An HEPN domain surface and the nanobody loops that face it

A single tyrosine, set in a helix of the target, touches more of the starting binder than any other residue of the site. The target is an HEPN domain-containing protein from Alphaproteobacteria, and the sequence shown may be only one domain of it. The binder is a nanobody. Every structure and every effect on binding described here is computed, taken from a structure prediction model's assessment of the interface, and none is measured.

Target sequence: MAFEREIHAVGHHLQTQVHGLAEGQKDAYARSAFNRYYYSVFLKSRELFRALNPSWSKTPHADYPLILRGDVRKQLKKGWTRARKGGDGQLMRDAEAALRAVEALSGLLEKAYAIRVVADYEPEEVVDFSGGDRFSLKEVEITSAHAWRSQCDTFCSEIHSVWIQVNV

Starting nanobody sequence: QVQLQESGGGLVQAGGSLRLSCVASGRSISGDLMVWFRQAPGKERKFVAAIIATLTIYAESVKGRFTISRDNAKNTVHLQMNSLKPEDTAVYYCHSEDWDTREHYWGKGTQVTVSS

Here is the predicted structure of the unmutated complex.
Amino acid sequence: MAFEREIHAVGHHLQTQVHGLAEGQKDAYARSAFNRYYYSVFLKSRELFRALNPSWSKTPHADYPLILRGDVRKQLKKGWTRARKGGDGQLMRDAEAALRAVEALSGLLEKAYAIRVVADYEPEEVVDFSGGDRFSLKEVEITSAHAWRSQCDTFCSEIHSVWIQVNV
Amino acid sequence: QVQLQESGGGLVQAGGSLRLSCVASGRSISGDLMVWFRQAPGKERKFVAAIIATLTIYAESVKGRFTISRDNAKNTVHLQMNSLKPEDTAVYYCHSEDWDTREHYWGKGTQVTVSS
Repeated sequence: MAFEREIHAVGHHLQTQVHGLAEGQKDAYARSAFNRYYYSVFLKSRELFRALNPSWSKTPHADYPLILRGDVRKQLKKGWTRARKGGDGQLMRDAEAALRAVEALSGLLEKAYAIRVVADYEPEEVVDFSGGDRFSLKEVEITSAHAWRSQCDTFCSEIHSVWIQVNV
Repeated sequence: QVQLQESGGGLVQAGGSLRLSCVASGRSISGDLMVWFRQAPGKERKFVAAIIATLTIYAESVKGRFTISRDNAKNTVHLQMNSLKPEDTAVYYCHSEDWDTREHYWGKGTQVTVSS
């Protein structure tokens, strides 16, 4: 199992333990679950960046949305343009999906980083346990954070598969 | 490895403004998570604001009144504090989290006193 999947599994374990804990422990476990889900998607995204350009693996992870919306998007757009001019309908459709994935991944990473900062640094933002066995922090549902790894994996695959066709 | 020095604190009347600065030395903080905390006498240290890249986050109690900003050319983070209230009276601490090592660094703090 890849390390990012192990980290995700730890996050999920923490998530499932929350409802059985004493009140003081609930908050710590909930915040830790958000933190693990953030770290899982950071690790997956770093693997993508290393594959796209090894020099990007040393980039602060908060800057990943900037690289995605900048250099990555630019190269994918060039690829789309060549596919359109060359009549390659499949590559054109794949590049369109990859461009959507760039924006979706950028937004996911921004949200994940923001909630990690709240979880680690802002104890006054209270975790909301009123949703039964669900909970949220700063209006981010734990079930949404749980889904980040799978979403990130899909976006990374869509971006990478087009990247290797349009760059050397 | 990084040393942080806060300045700009002082005594101000309620409704007034102050601008805090945190100058870093020893290395660049441009990639770091930079945070302001504050600690009132006898209270726990509390989060005020954070900045990383273009992302800013504020405690609800200061949202709309305080603005965190970064000047990478001067290796400095600022906290502009407007519409100050007596409840804002505290020692304000600058904090950095190294983006690479995840190590934490603290400044010595600067006193802010808001008189009614």

Both chains are numbered sequentially from the first residue shown, so the nanobody numbers follow no antibody scheme. The tyrosine is the target's Tyr121. Around it the binder places Leu33 and Val35 of CDR1, Phe37 and Phe47 of the framework, and His95 and His104 of CDR3, while Glu97 of CDR3 hydrogen-bonds to it and forms a salt bridge with the target's Arg116. CDR2 lies along a neighbouring helical face, where Ile52, Leu55 and Ile57 meet the target's Ala62, Tyr113, Ala114 and Val117. Trp99 of CDR3 covers a target loop at Lys58, Thr59 and Pro60. Each design below alters the incumbent, meaning the best design so far, and is compared with it.

The first design carries A50V + I52P, both in CDR2. By the model's reckoning, this variant is a far weaker binder than the incumbent, which stays in place. In the incumbent, Ala50 only grazes the target's Val117, whereas Ile52 rests against Ala62 and Tyr113. The model settles on no reliable pose for the variant, so its contacts cannot be read. Proline restricts the backbone and may disturb the loop, but the two substitutions are not separated.

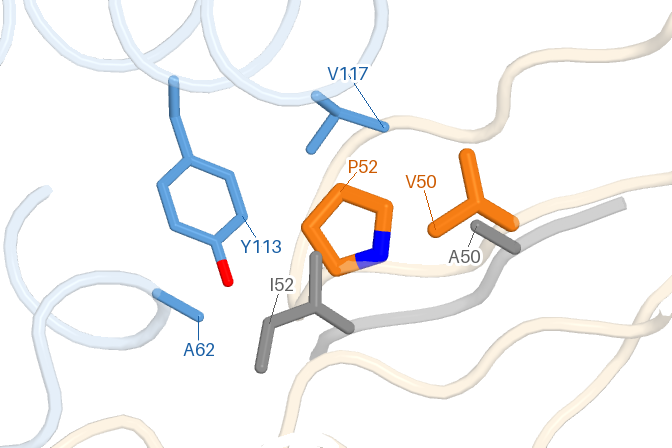
Close-up of A50V and I52P, with the old side chains gray, the new ones orange and the target's Ala62, Tyr113 and Val117 blue. The close-ups each come from a single predicted structure, whose polar contacts are dashed; the description keeps to bonds found in a majority of the models.

The next design carries A59H, at the end of CDR2. Judged against the incumbent, the variant's predicted hold on the target is looser, and the substitution is dropped. Ala59 makes only marginal contact with the target's Glu122, and the placement of His59 is uncertain. The larger side chain may crowd this edge, though the contacts do not show it.

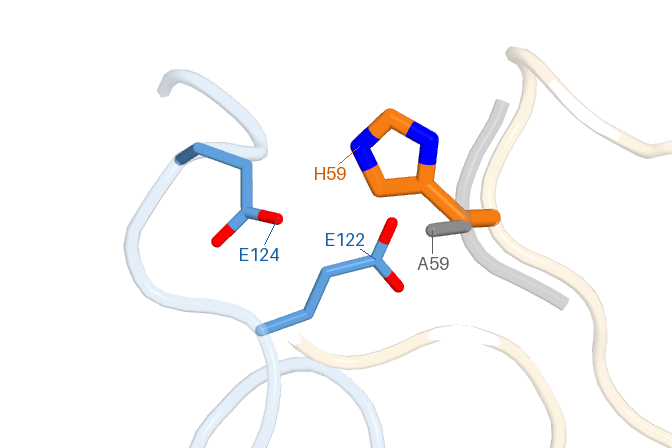
Close-up of A59H beside the target's Glu122 and Glu124.

The next design carries L55V, in CDR2. All told, the variant is predicted to bind the target more strongly, and it becomes the incumbent. Leu55 lies against the target's Tyr113 and Ala114; Val55 keeps Ala114 but exchanges Tyr113 for Glu110. Elsewhere, the binder's Phe47 now also meets Val117, and the backbone of Tyr58 hydrogen-bonds to the target's Lys138. The shorter side chain may let the loop settle better, which is an inference from these added contacts.

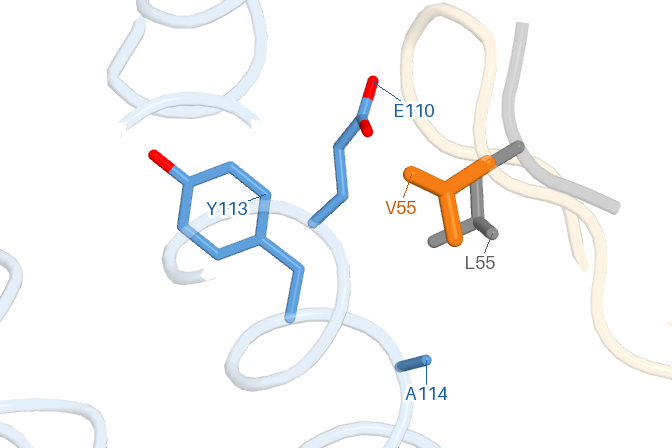
Close-up of L55V with the target's Glu110, Tyr113 and Ala114.

The next design carries L33A + W99Y, in CDR1 and CDR3. If both are engineered into this binder, the model expects the target to find it a far looser partner, and the incumbent stands. Leu33 contacts the target's Val117 and Tyr121, and Trp99 covers Lys58, Thr59 and Pro60. No dependable pose emerges for the replacements. Alanine offers much less nonpolar surface than leucine, a plausible part of the loss, but W99Y may contribute as well.

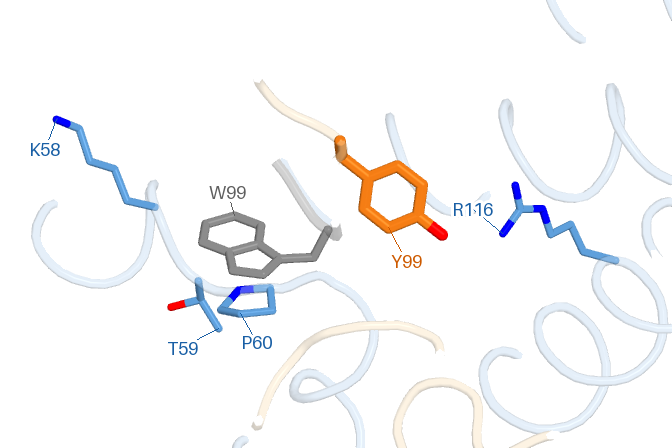
Close-up of W99Y, laid onto the earlier design's pose, with the target's Lys58, Thr59, Pro60 and Arg116.

The next design carries L33R + A53I, in CDR1 and CDR2. With both in place, the binder is predicted to attach to the target far less firmly, and neither is kept. Leu33 again faces Val117 and Tyr121, while Ala53 sits against the target's Ala62. The variant's own contacts are too uncertain to interpret. Arginine would bring a positive charge to a nonpolar contact close to the target's Arg116, which probably does not help; the share due to A53I is unknown.

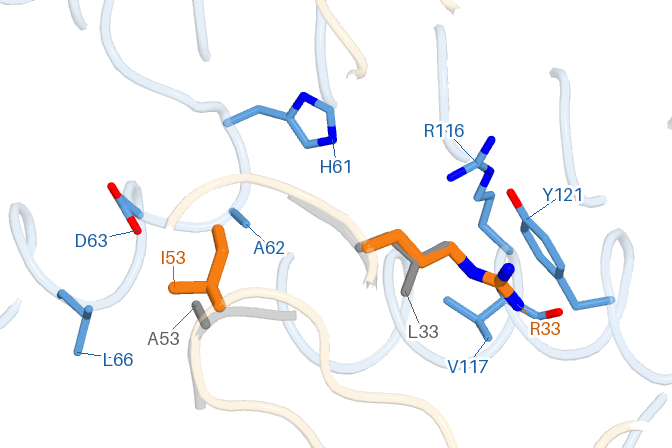
Close-up of L33R and A53I, laid onto the earlier design's pose, with the target's His61, Ala62, Asp63, Leu66, Arg116, Val117 and Tyr121.

The next design carries G31N, in CDR1. By the model's reckoning, this variant is a far weaker binder than the incumbent, which remains. Gly31 lies at the margin of the target's Pro60, and Asn31 gains fuller contact with it. At the same time Phe47 loses Val117 and Trp99 loses Lys58. The new side chain may therefore cost more contact elsewhere than it adds locally.

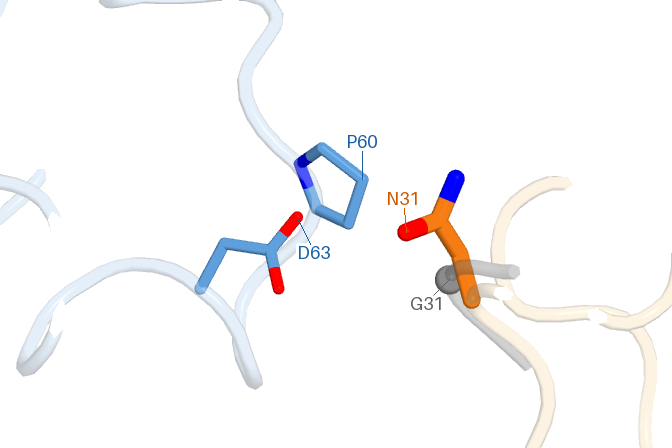
Close-up of G31N with the target's Pro60 and Asp63.

The next design carries A53V alone, in CDR2. Judged against the incumbent, the variant's hold on the target is predicted to be far looser, and the substitution is not retained. Ala53 is in contact with the target's Ala62, and the model finds no trustworthy arrangement for Val53. Valine is also nonpolar but larger, so a shortage of room is the likelier explanation.

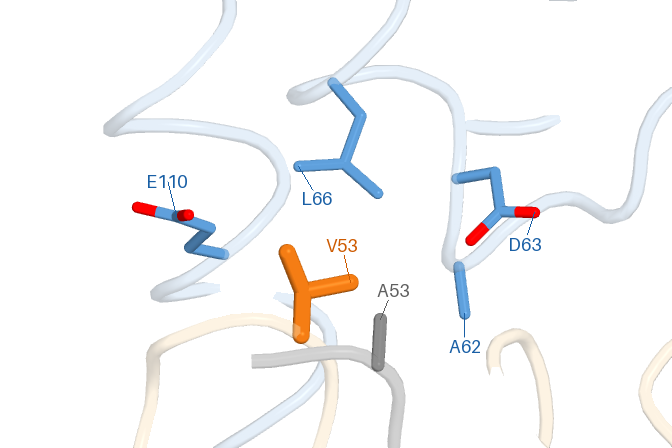
Close-up of A53V with the target's Ala62, Asp63, Leu66 and Glu110.

The next design carries G31Y + A53F, in CDR1 and CDR2. All told, the variant is predicted to bind the target far more weakly, and the incumbent is unchanged. Gly31 and Ala53 are small residues beside the target's Pro60 and Ala62 respectively, and both give way to large aromatic rings. No contacts can be assigned with confidence. Excess bulk is a reasonable inference, though the design does not show which ring matters more.

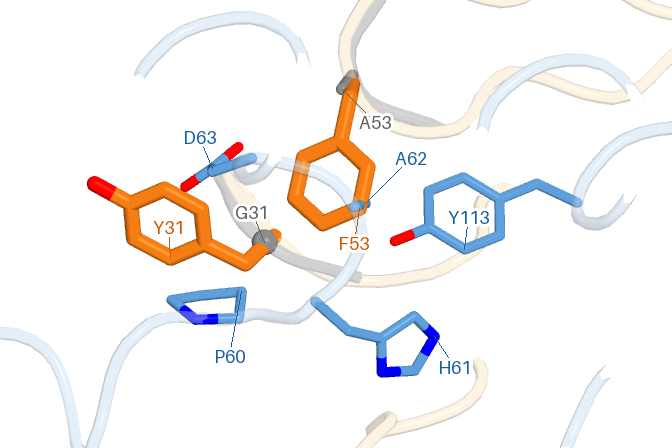
Close-up of G31Y and A53F, laid onto the earlier design's pose, with the target's Pro60, His61, Ala62, Asp63 and Tyr113.

The next design carries A53S, in CDR2. If it is engineered into this binder, the model expects the target to find it a far tighter partner, and it becomes the incumbent. Ser53 keeps the contact with the target's Ala62 and adds a hydrogen bond from its side chain to that residue's backbone. Lys46 of the framework loses its contact with Glu124. Serine is nearly as small as alanine but polar, so the added hydrogen bond plausibly accounts for the gain.

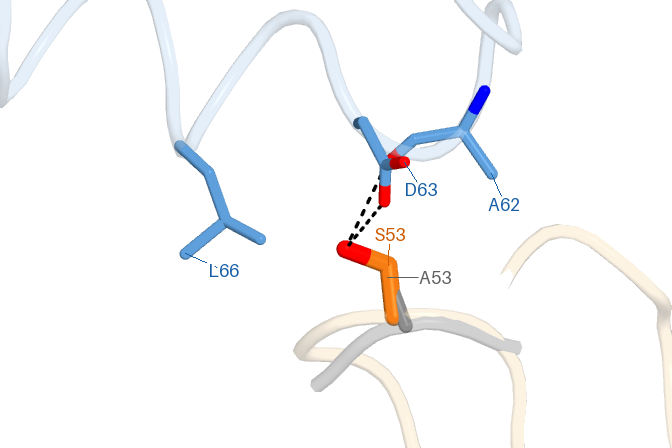
Close-up of A53S with the target's Ala62, Asp63 and Leu66.

The next design carries T54W + H95Y, in CDR2 and CDR3. Carrying both, the binder is predicted to attach to the target far less firmly, and neither is adopted. Thr54 hydrogen-bonds to the target's Glu110, and His95 lies against Tyr121. The pose of the variant is unresolved. Tryptophan is far larger than threonine and may not fit in its place, but the effect of H95Y cannot be told apart.

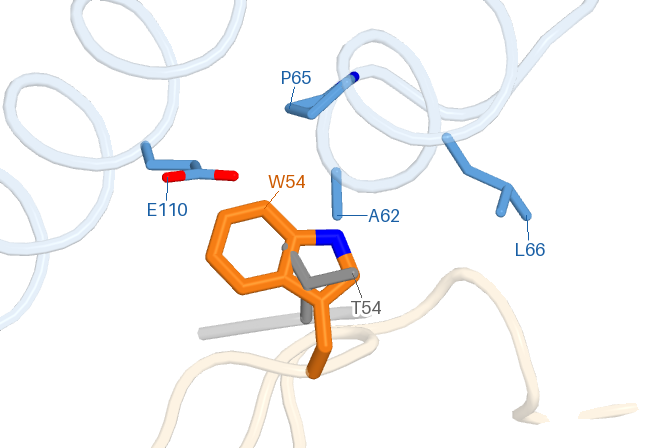
Close-up of T54W with the target's Ala62, Pro65, Leu66 and Glu110.

The next design carries V55L, which restores the starting residue in CDR2, now alongside Ser53. By the model's reckoning, the variant is a weaker binder than the incumbent, so Val55 stays. Leu55 returns to Tyr113 and gives up Glu110, while Ala114 is touched in both cases. This mirrors the earlier L55V comparison, and suggests that the shorter side chain suits the position with either alanine or serine at 53.

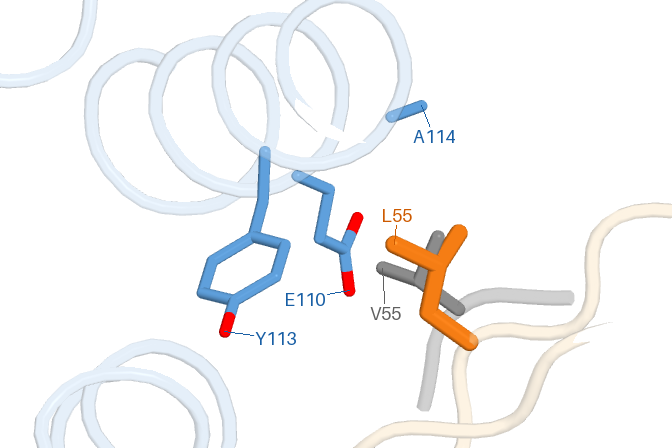
Close-up of V55L with the target's Glu110, Tyr113 and Ala114.

The next design carries L33H + Y58W, in CDR1 and CDR2. Judged against the incumbent, the variant's predicted hold on the target is far looser, and it is set aside. Leu33 meets Val117 and Tyr121; Tyr58 uses its backbone to hydrogen-bond to the target's Lys138. Neither replacement can be placed reliably. Histidine is more polar than leucine and may suit the nonpolar contact less well, but Y58W could also be responsible.

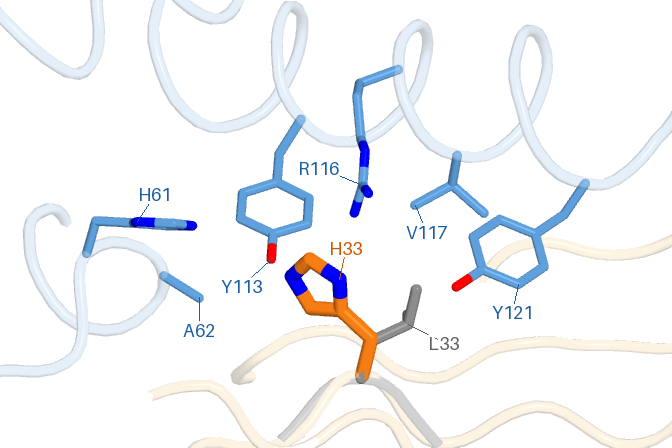
Close-up of L33H, laid onto the earlier design's pose, with the target's His61, Ala62, Tyr113, Arg116, Val117 and Tyr121.

The next design carries L33I + W99F, in CDR1 and CDR3. All told, the variant is predicted to bind the target more strongly, and both substitutions enter the incumbent. Ile33 keeps Val117 and Tyr121. Phe99 leaves Lys58, Thr59 and Pro60 for Tyr38, His61, Ala62 and Tyr113, and Lys46 regains Glu124. The smaller aromatic ring may be better placed among these residues, though the gain belongs to the pair.

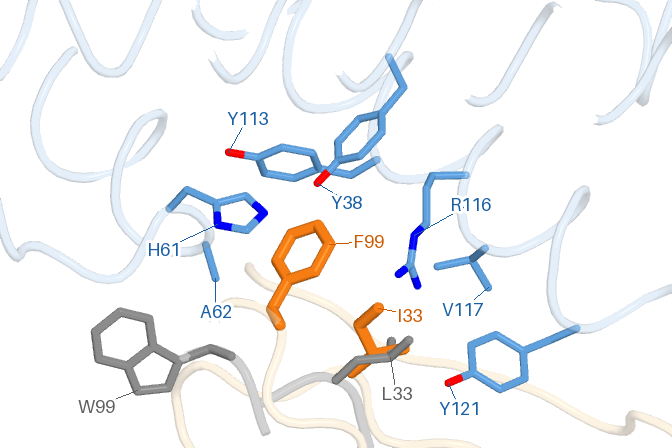
Close-up of L33I and W99F with the target's Tyr38, His61, Ala62, Tyr113, Arg116, Val117 and Tyr121.

The next design carries E97M + F99T, both in CDR3. If these are engineered into this binder, the model expects the target to find it a far looser partner, and the incumbent holds. Glu97 forms the salt bridge with the target's Arg116 and a hydrogen bond to Tyr121, while Phe99 occupies its new aromatic surroundings. The variant yields no clear pose. Methionine is uncharged and cannot replace the salt bridge, a likely but unisolated cause.

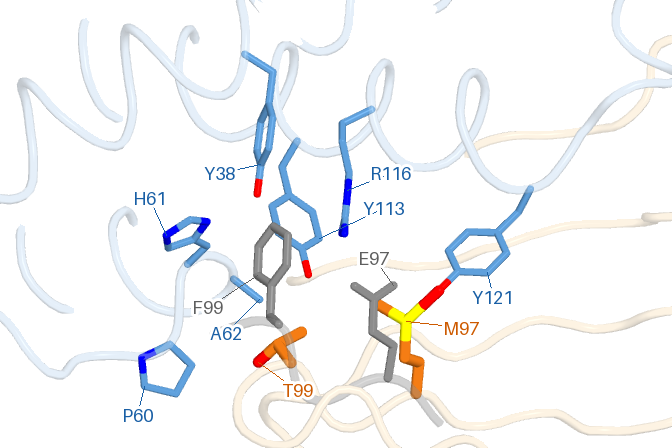
Close-up of E97M and F99T with the target's Tyr38, Pro60, His61, Ala62, Tyr113, Arg116 and Tyr121.

The next design carries I57M + H104I, in CDR2 and CDR3. Carrying both, the binder is predicted to attach to the target far less firmly, and neither is kept. Met57 retains Ile57's contacts with Ala114 and Val117. His104 hydrogen-bonds to Tyr121, a bond isoleucine's side chain cannot make, and Ile104 has no steady contact. His95 gains a hydrogen bond to Tyr121 and Lys46 a salt bridge with Glu124, but the Tyr58 backbone bond to Lys138 disappears. The lost hydrogen bonds may outweigh the new ones.

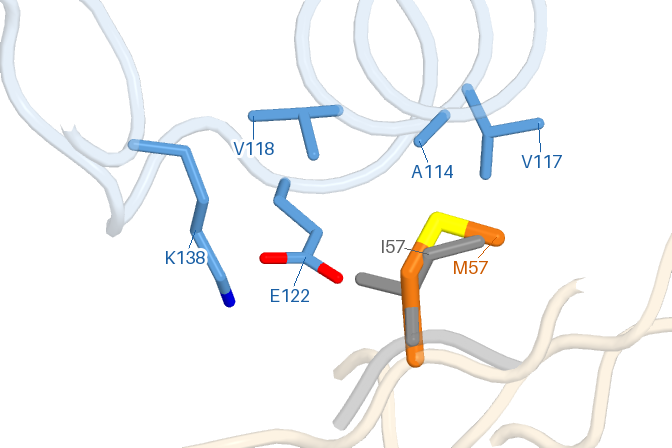
Close-up of I57M with the target's Ala114, Val117, Val118, Glu122 and Lys138.

The next design carries F99T + D100L, both in CDR3. By the model's reckoning, the variant is a weaker binder than the incumbent, which is left as it was. Thr99 contacts His61 and hydrogen-bonds to the backbone of His61 and Ala62, but no longer reaches Tyr38 or Tyr113. Asp100 hydrogen-bonds to both the side chain and the backbone of His61; Leu100 instead lies against Lys58 and Pro60. The polar contacts gained at 99 apparently do not repay what the pair gives up.

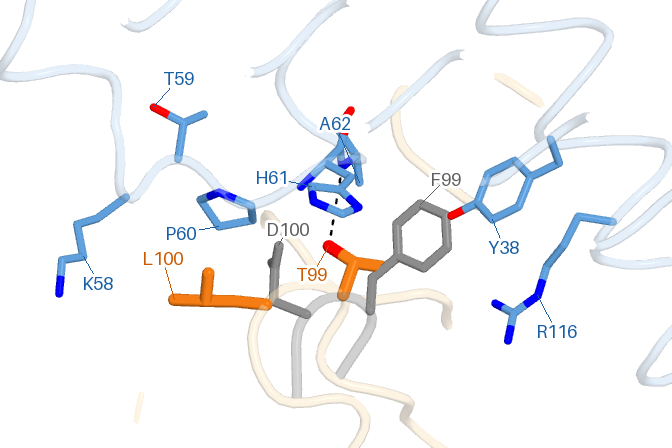
Close-up of F99T and D100L with the target's Tyr38, Lys58, Thr59, Pro60, His61, Ala62 and Arg116.

The best design overall therefore combines L33I, A53S, L55V and W99F, and is predicted to bind far more strongly than the starting nanobody.

Final nanobody sequence: QVQLQESGGGLVQAGGSLRLSCVASGRSISGDIMVWFRQAPGKERKFVAAIISTVTIYAESVKGRFTISRDNAKNTVHLQMNSLKPEDTAVYYCHSEDFDTREHYWGKGTQVTVSS

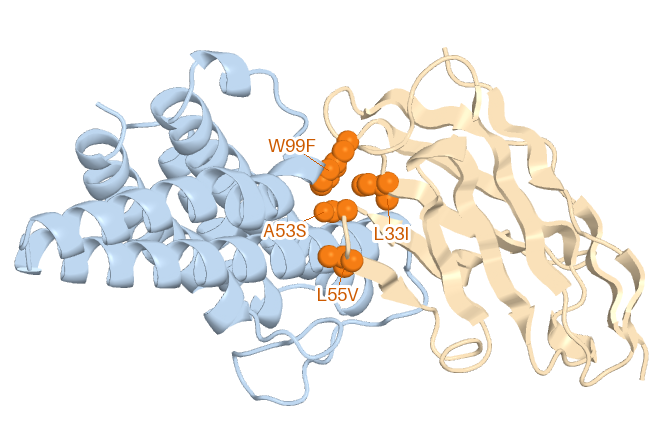
The whole final complex, with the target pale blue, the binder pale orange and the side chains that differ from the start shown as orange spheres.

What this target wants, as far as the predictions go, is a nonpolar centre framed by a few well-placed polar contacts. At position 33, facing Val117 and Tyr121, they favor leucine or isoleucine; alanine, arginine and histidine all appear in weaker designs, though always with a second substitution. Position 53, against Ala62, gives the clearest lesson: it favors a small side chain able to hydrogen-bond. Serine improves on alanine and valine alone is costly, while isoleucine and phenylalanine also fail to help in paired designs. At position 55, valine is preferred to leucine in both direct comparisons.

In CDR3, the predictions favor phenylalanine at 99, among Tyr38, His61, Ala62 and Tyr113, although its gain arrives together with L33I. Keeping Glu97 opposite Arg116, Asp100 at His61 and His104 at Tyr121 also seems prudent, since the designs that replace them weaken, each time with another change present. Additions at the edges find little support: asparagine at 31 and histidine at 59 are each unfavorable alone. The binder's Arg102 remains close to the target's Arg36 and Arg116, a meeting of like charges that no design here tests.